# Minibinder variants against a Frigidibacter polyketide cyclase

The target is a polyketide cyclase / dehydrase and lipid transport protein from Frigidibacter, or possibly one domain of it.

Target sequence: MKFSTKEDIEAPVAFVFAELSDFDGFERAAMRRGATIKRLDRRTEPVAGMSWALEFRWRGRERKMVTDMTAYDPPQAMAFLAESAGFEMVLELSFLEMSRRRTRLAVELQIKPRTLASRIMLQSLKLGKAKLSRKFAARVRMAADEIEARHLKQQS

Starting binder sequence: QIEYGENYSFFDFLADFALDDLREAPPDSPASEIRAELYSFALSLAGAGAASGSIMSAEERVAWLLGEDEEEEEQ

Folding the sequences together gives this model.
């Protein structure tokens, strides 16, 4: 199952990419929500090959996930591959400089089953995929709007 | 939930996407499971900033994913 959207952002490509690579800020938000994250490699900077393990409790169930950064090519691209017991998920981000002050962000999310049970679960969502695709695009647009707002504040 | 710029993570879009209908999905339903996985992925995307932990081989990763969850007891 795949979701994709493209959003134009009124900010330079370097600024947009930097906003999406604030991983220290992201970790603080994740820990505030009860997640534990541990690195599984010795790399000290974001780079393809970084990996980490997540532990997180949701509705009384413990969830585990291992994530790999599969691409990190500032300011043009980053990508992630995550595996859980039941699913494989891929997030790909690409950044096109439209002008000195405008960036096109392309976001692609893919969800693949790793088990028969997970495959059946994904099939149950196919009837609502068009609605989910619109919600996906709307959420990415909202995040893009926040980046634009931050850029405007810093330029004032 | 995206009202404070200092606490906003771009990858919160994925968390918000996962949570849009999660409240209305029955617990343990397919929709609830997939959305919980997406929410976990959103939280995991913060991992590049995490402190170092133990290095795991590919074999150890698989064992960790499968062996420490209550789901394995049902085999």
């Amino acid at each position: 199952m795949k979701f994709s959207t493209k959003e134009d952002i009124e900010a330079p490509v370097a600024f947009v990419f930097a906003e999406l690579s604030d991983f220290d800020g992201f970790e603080r938000a994740a820990m505030r929500r009860g997640a534990t994250i541990k690195r599984l490699d010795r790399r000290t900077e974001p780079v393809a090959g970084m990996s980490w393990a997540l532990e997180f409790r949701w509705r009384g169930r413990e969830r585990k996930m291992v994530t790999d950064m599969t691409a990190y090519d500032p300011p043009q691209a980053m990508a992630f591959l995550a595996e859980s017991a039941g699913f494989e998920m891929v997030l790909e981000l690409s950044f096109l400089e439209m002008s000195r002050r405008r960036t096109r962000l392309a976001v692609e999310l893919q969800i693949k089953p790793r088990t028969l049970a997970s495959r059946i679960m994904l099939q149950s969502l196919k009837l609502g995929k068009a609605k989910l695709s619109r919600k996906f695009a709307a959420r990415v647009r909202m995040a893009a709007d926040e980046i634009e707002a931050r850029h405007l504040k810093q330029q004032s | 939930q995206i009202e404070y710029g200092e606490n906003y993570s771009f990858f919160d879009f994925l968390a918000d996407f996962a949570l849009d209908d999660l409240r209305e999905a029955p617990p343990d339903s397919p929709a609830s499971e997939i959305r919980a996985e997406l929410y976990s992925f959103a939280l995991s995307l913060a991992g590049a900033g995490a402190a170092s932990g133990s290095i795991m081989s590919a074999e150890e990763r698989v064992a960790w994913l499968l062996g420490e969850d209550e789901e394995e007891e049902e085999q």

All structures and binding outcomes here are computational predictions, and none has been measured.

## 1. S9→A and L43→D

Together, the binder swaps S9→A and L43→D are predicted to be severely damaging. The binder's loop residue S9 originally rests against target F26, and L43, in helix 2, against target A30, R33, A35 and F56. The variant cannot be placed reliably, so its contacts are unknown. Putting a carboxylate in that largely nonpolar patch is a plausible cause, though neither swap is tested alone.

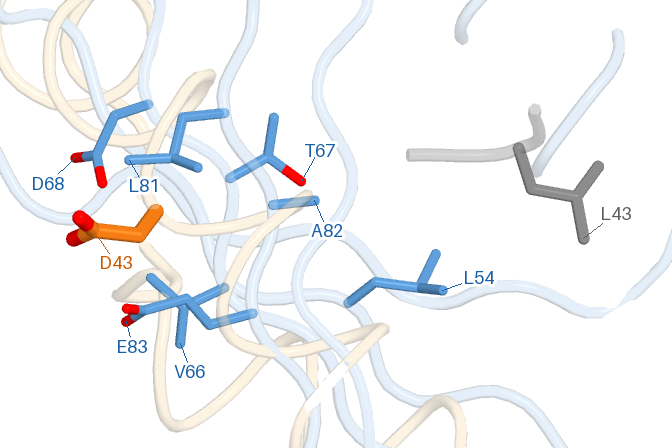
L43→D, overlaid on the earlier pose, with the old side chain in gray, the new one in orange and target residues including L54, V66, T67 and D68 in blue. Only one of the repeated predictions is pictured each time, with dashes for its possible hydrogen bonds; the discussion ignores those that don't recur across predictions.

## 2. L38→R and S54→T

This variant, carrying L38→R and S54→T, is far inferior by the score. In the parent sequence, helix 2 residue L38 meets target L109 and I111, while loop residue S54 only grazes target R39 and L40. Again no dependable pose emerges. A charge among aliphatic side chains seems a likelier liability than an extra methyl group at the periphery.

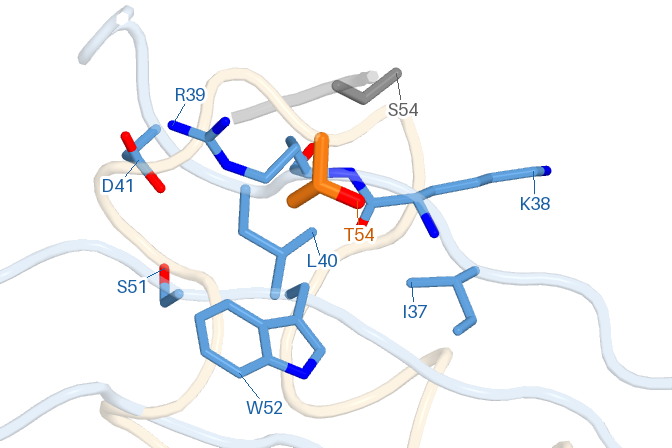
S54→T, overlaid on the earlier pose, with target K38, R39, L40 and D41.

## 3. P27→M and D69→T

P27→M with D69→T is predicted to be tolerated, without benefit. Both are loop positions with marginal contacts. Methionine lies more fully against target R59 than proline does, while threonine gives up the aspartate's faint contact with target K64. Neither position appears to contribute much, and the parent sequence is retained.

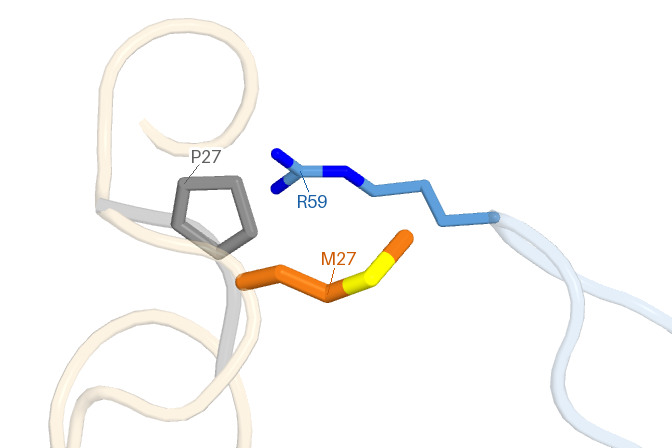
P27→M beside target R59.

## 4. A31→E and W64→F

The pair A31→E and W64→F is predicted to be advantageous. In helix 2, glutamate reaches target L125, which alanine hardly touches, presumably using its methylene groups. In helix 3, phenylalanine keeps tryptophan's contacts with target A53, K64 and V66, but loses E55, M65 and a backbone hydrogen bond to K64. A smaller ring may sit more easily on these strands, although the credit cannot be divided. Both swaps enter the parent sequence.

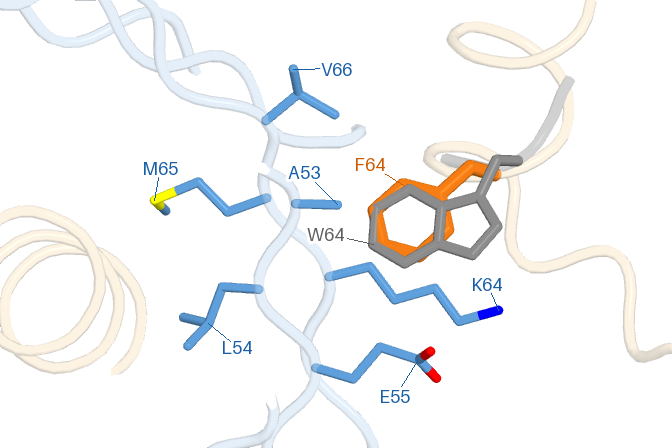
W64→F with target A53, E55, K64, M65 and V66.

## 5. F10→E and R61→M

Combining F10→E with R61→M gives a variant that is far inferior by the score. Binder F10, in helix 1, occupies a hydrophobic site formed by target L20, L105, A143 and I147. Glutamate keeps only L20 and, despite a salt bridge to target R150, lies near the like charges of E19 and E146. In helix 3, methionine forfeits binder R61's contact with target V66 and its salt bridges to D68 and E83. Both changes could contribute.

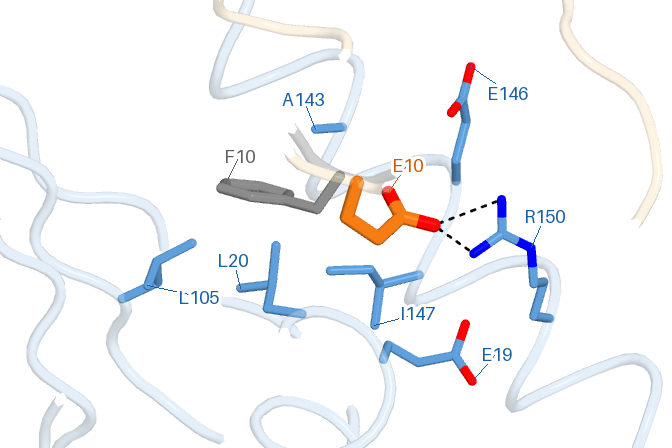
F10→E with target E19, L20, L105, A143, E146, I147 and R150.

## 6. R61→L

On its own, R61→L is predicted to be damaging. Leucine contacts target L40 instead of V66 and cannot replace the salt bridges to target D68 and E83. A new salt bridge between binder D12 and target R32 does not compensate. Like the methionine variant, this suggests that the acidic patch prefers a positive partner.

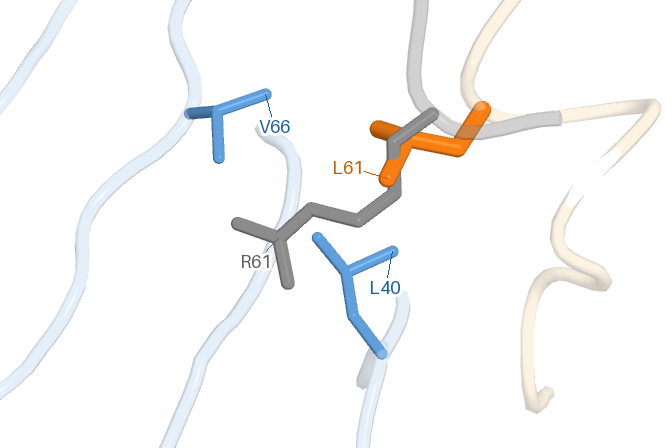
R61→L, with the earlier binder overlaid on the new pose, near target L40 and V66.

## 7. F17→W and S44→T

With F17→W and S44→T, the variant is superior by the score. Tryptophan in helix 1 preserves phenylalanine's contacts with target F3, L132, K135, F136 and R139, extends to L109, and hydrogen-bonds to the L132 backbone. In helix 2, threonine rests against target W52 but loses serine's hydrogen bonds to W52 and T67 and its contact with L54. The larger ring and its NH donor offer an appealing explanation, though not an isolated one. Both swaps are carried forward.

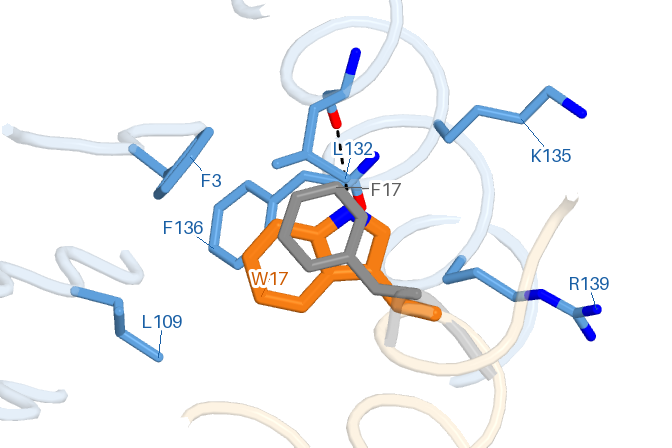
F17→W with target F3, L109, L132, K135, F136 and R139.

## 8. A51→P

The single swap A51→P is predicted to be advantageous. This loop position keeps its backbone hydrogen bond with target R39, and nearby binder G53 gains one to target R42. Proline restricts backbone rotation, so it may hold the loop in a shape suited to the target's strand edge. This variant becomes the parent sequence.

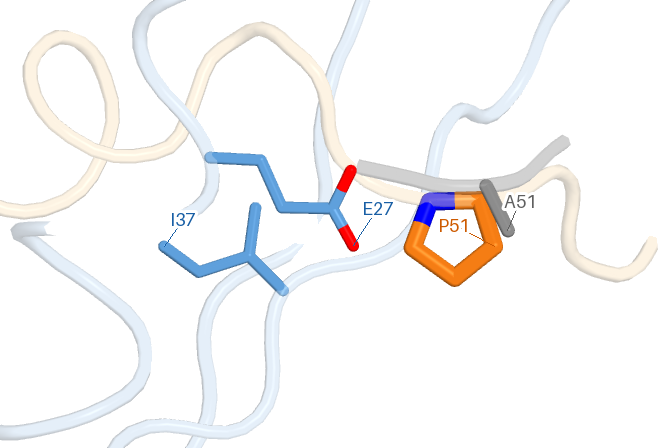
A51→P with target E27 and I37.

## 9. F11→Y and S52→E

F11→Y plus S52→E leaves the score about level, and neither is kept. Tyrosine in helix 1 retains contact with target F26, L91 and L93 and adds a hydrogen bond to the L20 backbone. In the loop, glutamate turns a glancing contact with target R42 into a salt bridge. The loss of binder D12's salt bridge to target R33, and of binder L43's contacts with R33 and A35, may offset these gains.

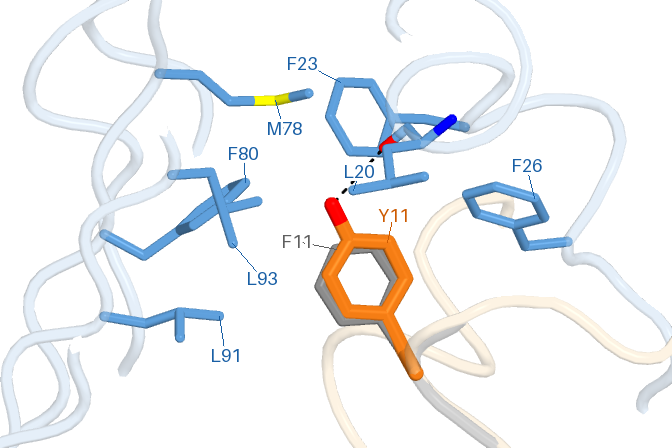
F11→Y with target L20, F26, L91 and L93.

## 10. D12→E and P51→M

A variant with D12→E and P51→M is inferior by the score. The longer acid in helix 1 keeps the salt bridge to target R33 and also reaches R32 and A29. Methionine loses proline's backbone hydrogen bond with target R39; binder S54 forms one instead, and binder G53 releases target R42. This rearrangement fits the idea that proline organizes the loop.

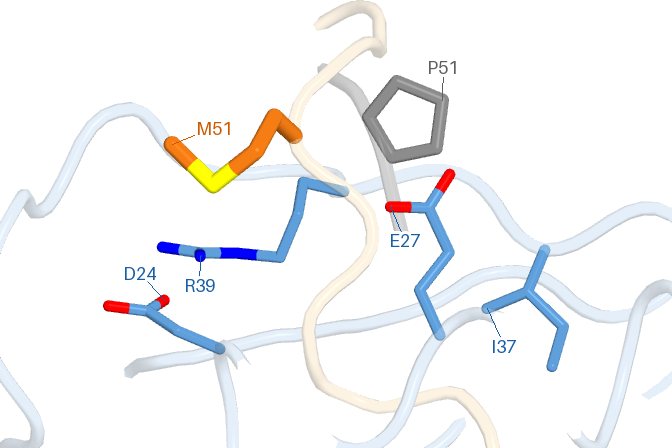
P51→M with target D24, E27, I37 and R39.

## 11. S52→E and L65→V

Pairing S52→E with L65→V is predicted to be tolerated, and the parent sequence stands. Glutamate again forms a salt bridge to target R42, which is perhaps too exposed to be worth much. The shorter valine in helix 3 keeps leucine's contacts with target M65, V66 and S84 but no longer reaches E83.

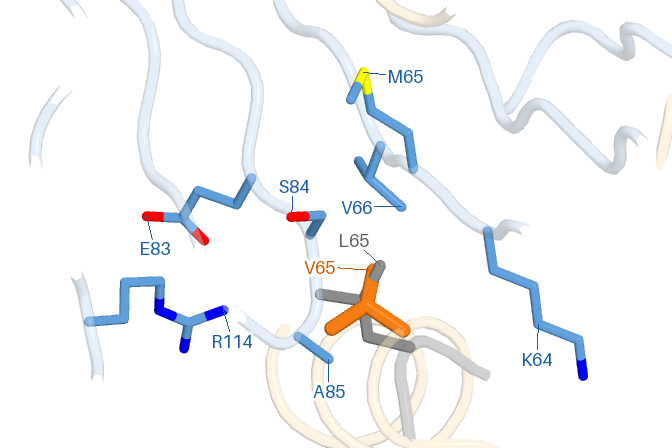
L65→V with target M65, V66, E83 and S84.

## 12. N7→D and S54→P

The score changes little with N7→D and S54→P, and neither is adopted. In the N-terminal loop, asparagine only skims target R28 and R150, whereas aspartate forms salt bridges to R28 and R32. Proline, like serine, stays at the fringe of target R39, L40 and R42. Water may compete too well for these charges to yield a net gain.

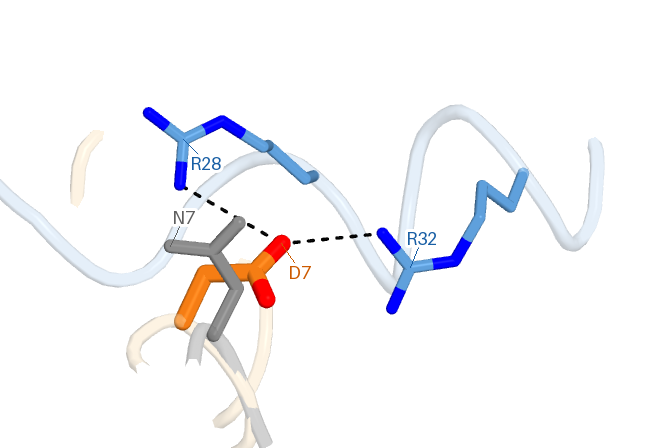
N7→D with target R28 and R32.

## 13. F11→Y

Alone, F11→Y is predicted to be tolerated but no better. The ring stays among target F26, L91 and L93, and tyrosine again hydrogen-bonds to the L20 backbone, while binder L19 loses contact with target W58. The new bond may merely repay the cost of removing water from the hydroxyl. The parent sequence keeps phenylalanine.

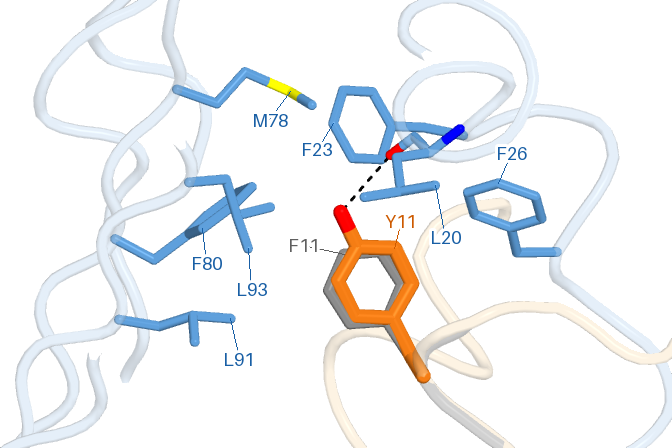
F11→Y alone, with target L20, F23, F26, L91 and L93.

## 14. A46→P and G49→R

A46→P together with G49→R is predicted to be strongly damaging. Proline presses against target F26 and E27, which alanine only brushes, but it cannot donate a backbone hydrogen bond and may distort helix 2. Arginine gains a salt bridge to target D24 at the expense of glycine's backbone hydrogen bond with F23. Either swap could disturb the turn out of the helix.

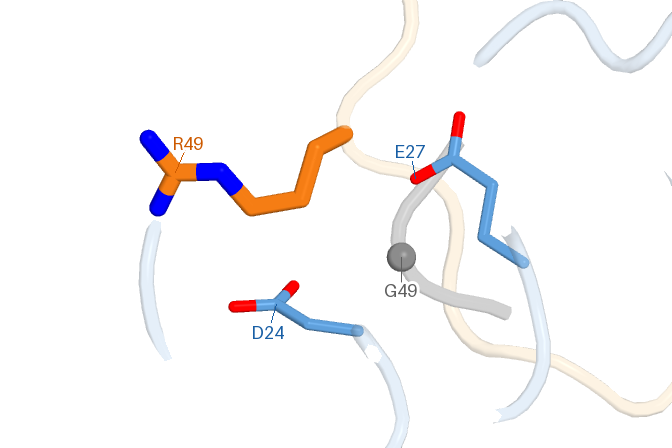
G49→R, with the earlier binder overlaid on the new pose, near target D24 and E27.

## 15. A36→L

A36→L is predicted to be neutral and is not retained. Leucine in helix 2 touches the same target residues as alanine, W58 and R63. The site appears to have room for a larger nonpolar group without rewarding it.

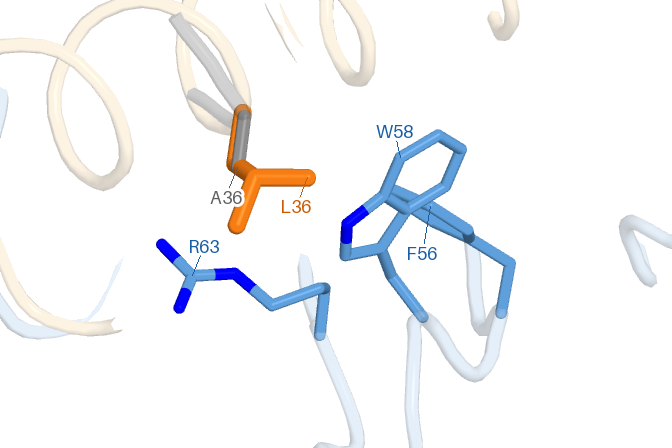
A36→L with target F56, W58 and R63.

## 16. A36→D and T44→S

Introducing A36→D with the reversion T44→S is predicted to be damaging. Aspartate hydrogen-bonds to target W58 and forms a salt bridge with R59, but loses alanine's contact with R63. Serine recovers its hydrogen bonds to target W52 and T67. Meanwhile, binder F10 loses target L105, and binder F11 loses L91 and L93. That weakened hydrophobic contact may outweigh the polar gains, although neither swap can be singled out.

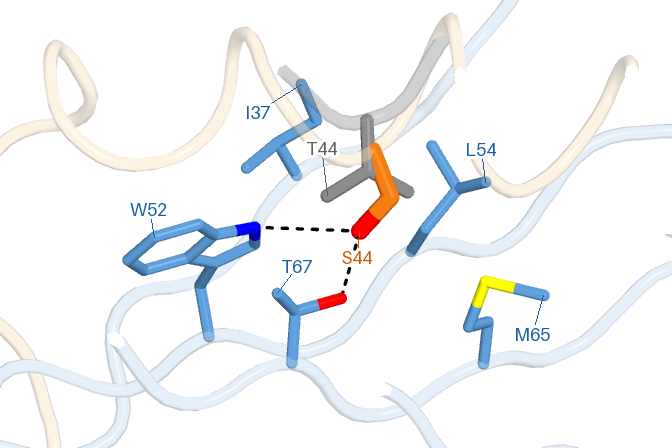
T44→S with target W52, L54, M65 and T67.

## 17. F13→M and G47→I

The variant bearing F13→M and G47→I is markedly inferior by the score. In helix 1, phenylalanine lies against target M142, A143 and E146, whereas methionine shifts to R139, V140 and A143. In helix 2, isoleucine pushes against target A30 and I37, which glycine scarcely contacts. Binder F10 loses target L105 and V140, and binder F11 loses F26. Crowding at position 47, loss of the ring at 13, or both may unseat these aromatics.

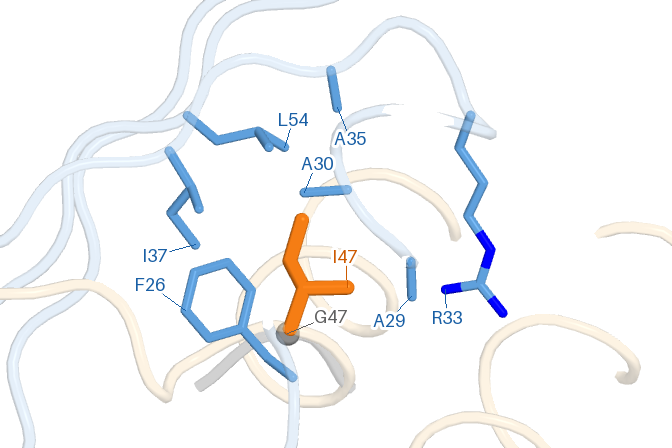
G47→I with target F26, A30, A35 and I37.

## 18. E6→R and D12→E

E6→R with D12→E is predicted to be tolerated, leaving the parent sequence unchanged. Loop position 6 makes no consistent target contact with either charge. This time E12 touches target A29 and lacks aspartate's salt bridge to R33, so that bridge seems dispensable. The result also points to P51→M as the likelier liability in variant 10.

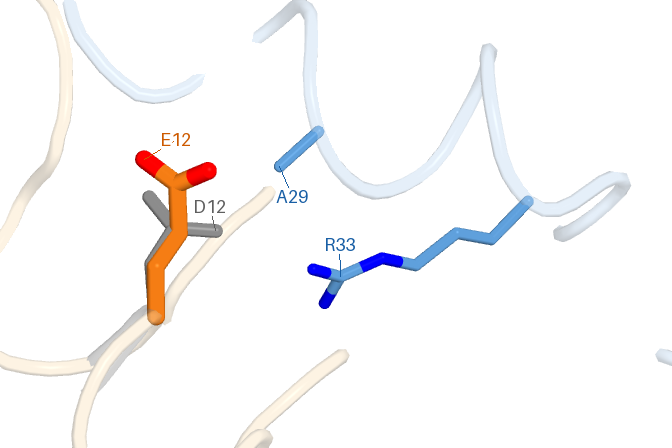
D12→E with target A29 and R33.

## 19. D20→N and E37→Y

By the score, D20→N with E37→Y is about equal to the parent sequence, and neither is kept. The neutral loop residue N20 loses the salt bridge to target R139 and most contact with K135. In helix 2, tyrosine gives up glutamate's salt bridge to target R63 and hydrogen bond to S84, but lies against both, as well as M65, F87 and M89. Broader nonpolar contact may balance the lost polar interactions.

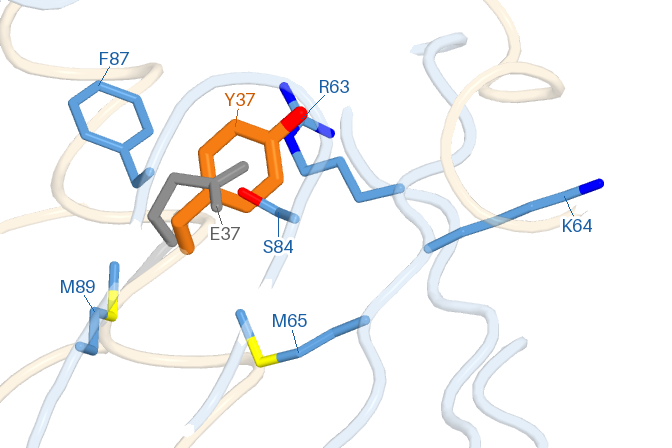
E37→Y with target R63, M65, S84, F87 and M89.

## Final design and target preferences

The best design is variant 8, which carries F17→W, A31→E, S44→T, A51→P and W64→F. It is far superior to the start by the score, and its interface is predicted with confidence.

Final binder sequence: QIEYGENYSFFDFLADWALDDLREAPPDSPESEIRAELYSFALTLAGAGAPSGSIMSAEERVAFLLGEDEEEEEQ

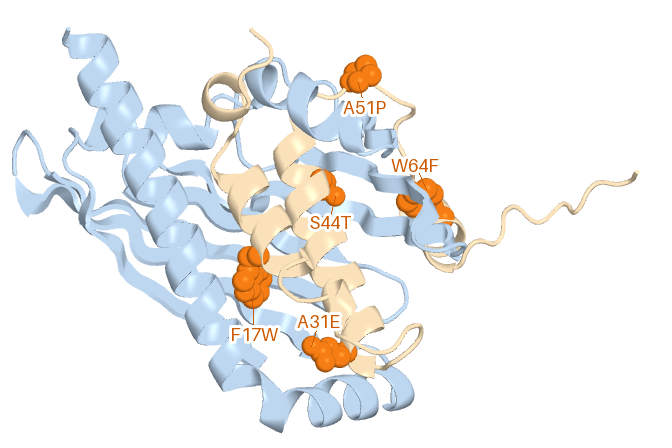
The final complex, with the target in pale blue, the binder in pale orange and side chains that differ from the start as orange spheres.

The predictions favor a hydrophobic core led by aromatic side chains. Binder F10 sits among target L20, L105, V107 and V140, while F11, or equally tyrosine, meets target F26, L91 and L93. W17 lies between target F3, L109 and F136 and hydrogen-bonds to the L132 backbone. Binder I34 and F41 also make broad nonpolar contacts in the model, but are never varied.

Around this core, the predictions favor arginine at binder position 61, opposite target D68, and proline at 51, beside target R39. Binder E31, T44 and F64 belong to advantageous pairs, so their individual value is uncertain. Extra peripheral salt bridges bring no evident benefit.

The changes to avoid are charges at binder positions 10, 38 and 43, aspartate at 36, and a nonpolar residue at 61. Proline at 46 and bulky replacements for G47 or G49 also look unfavorable. Apart from position 61, these cautions are inferred from paired swaps.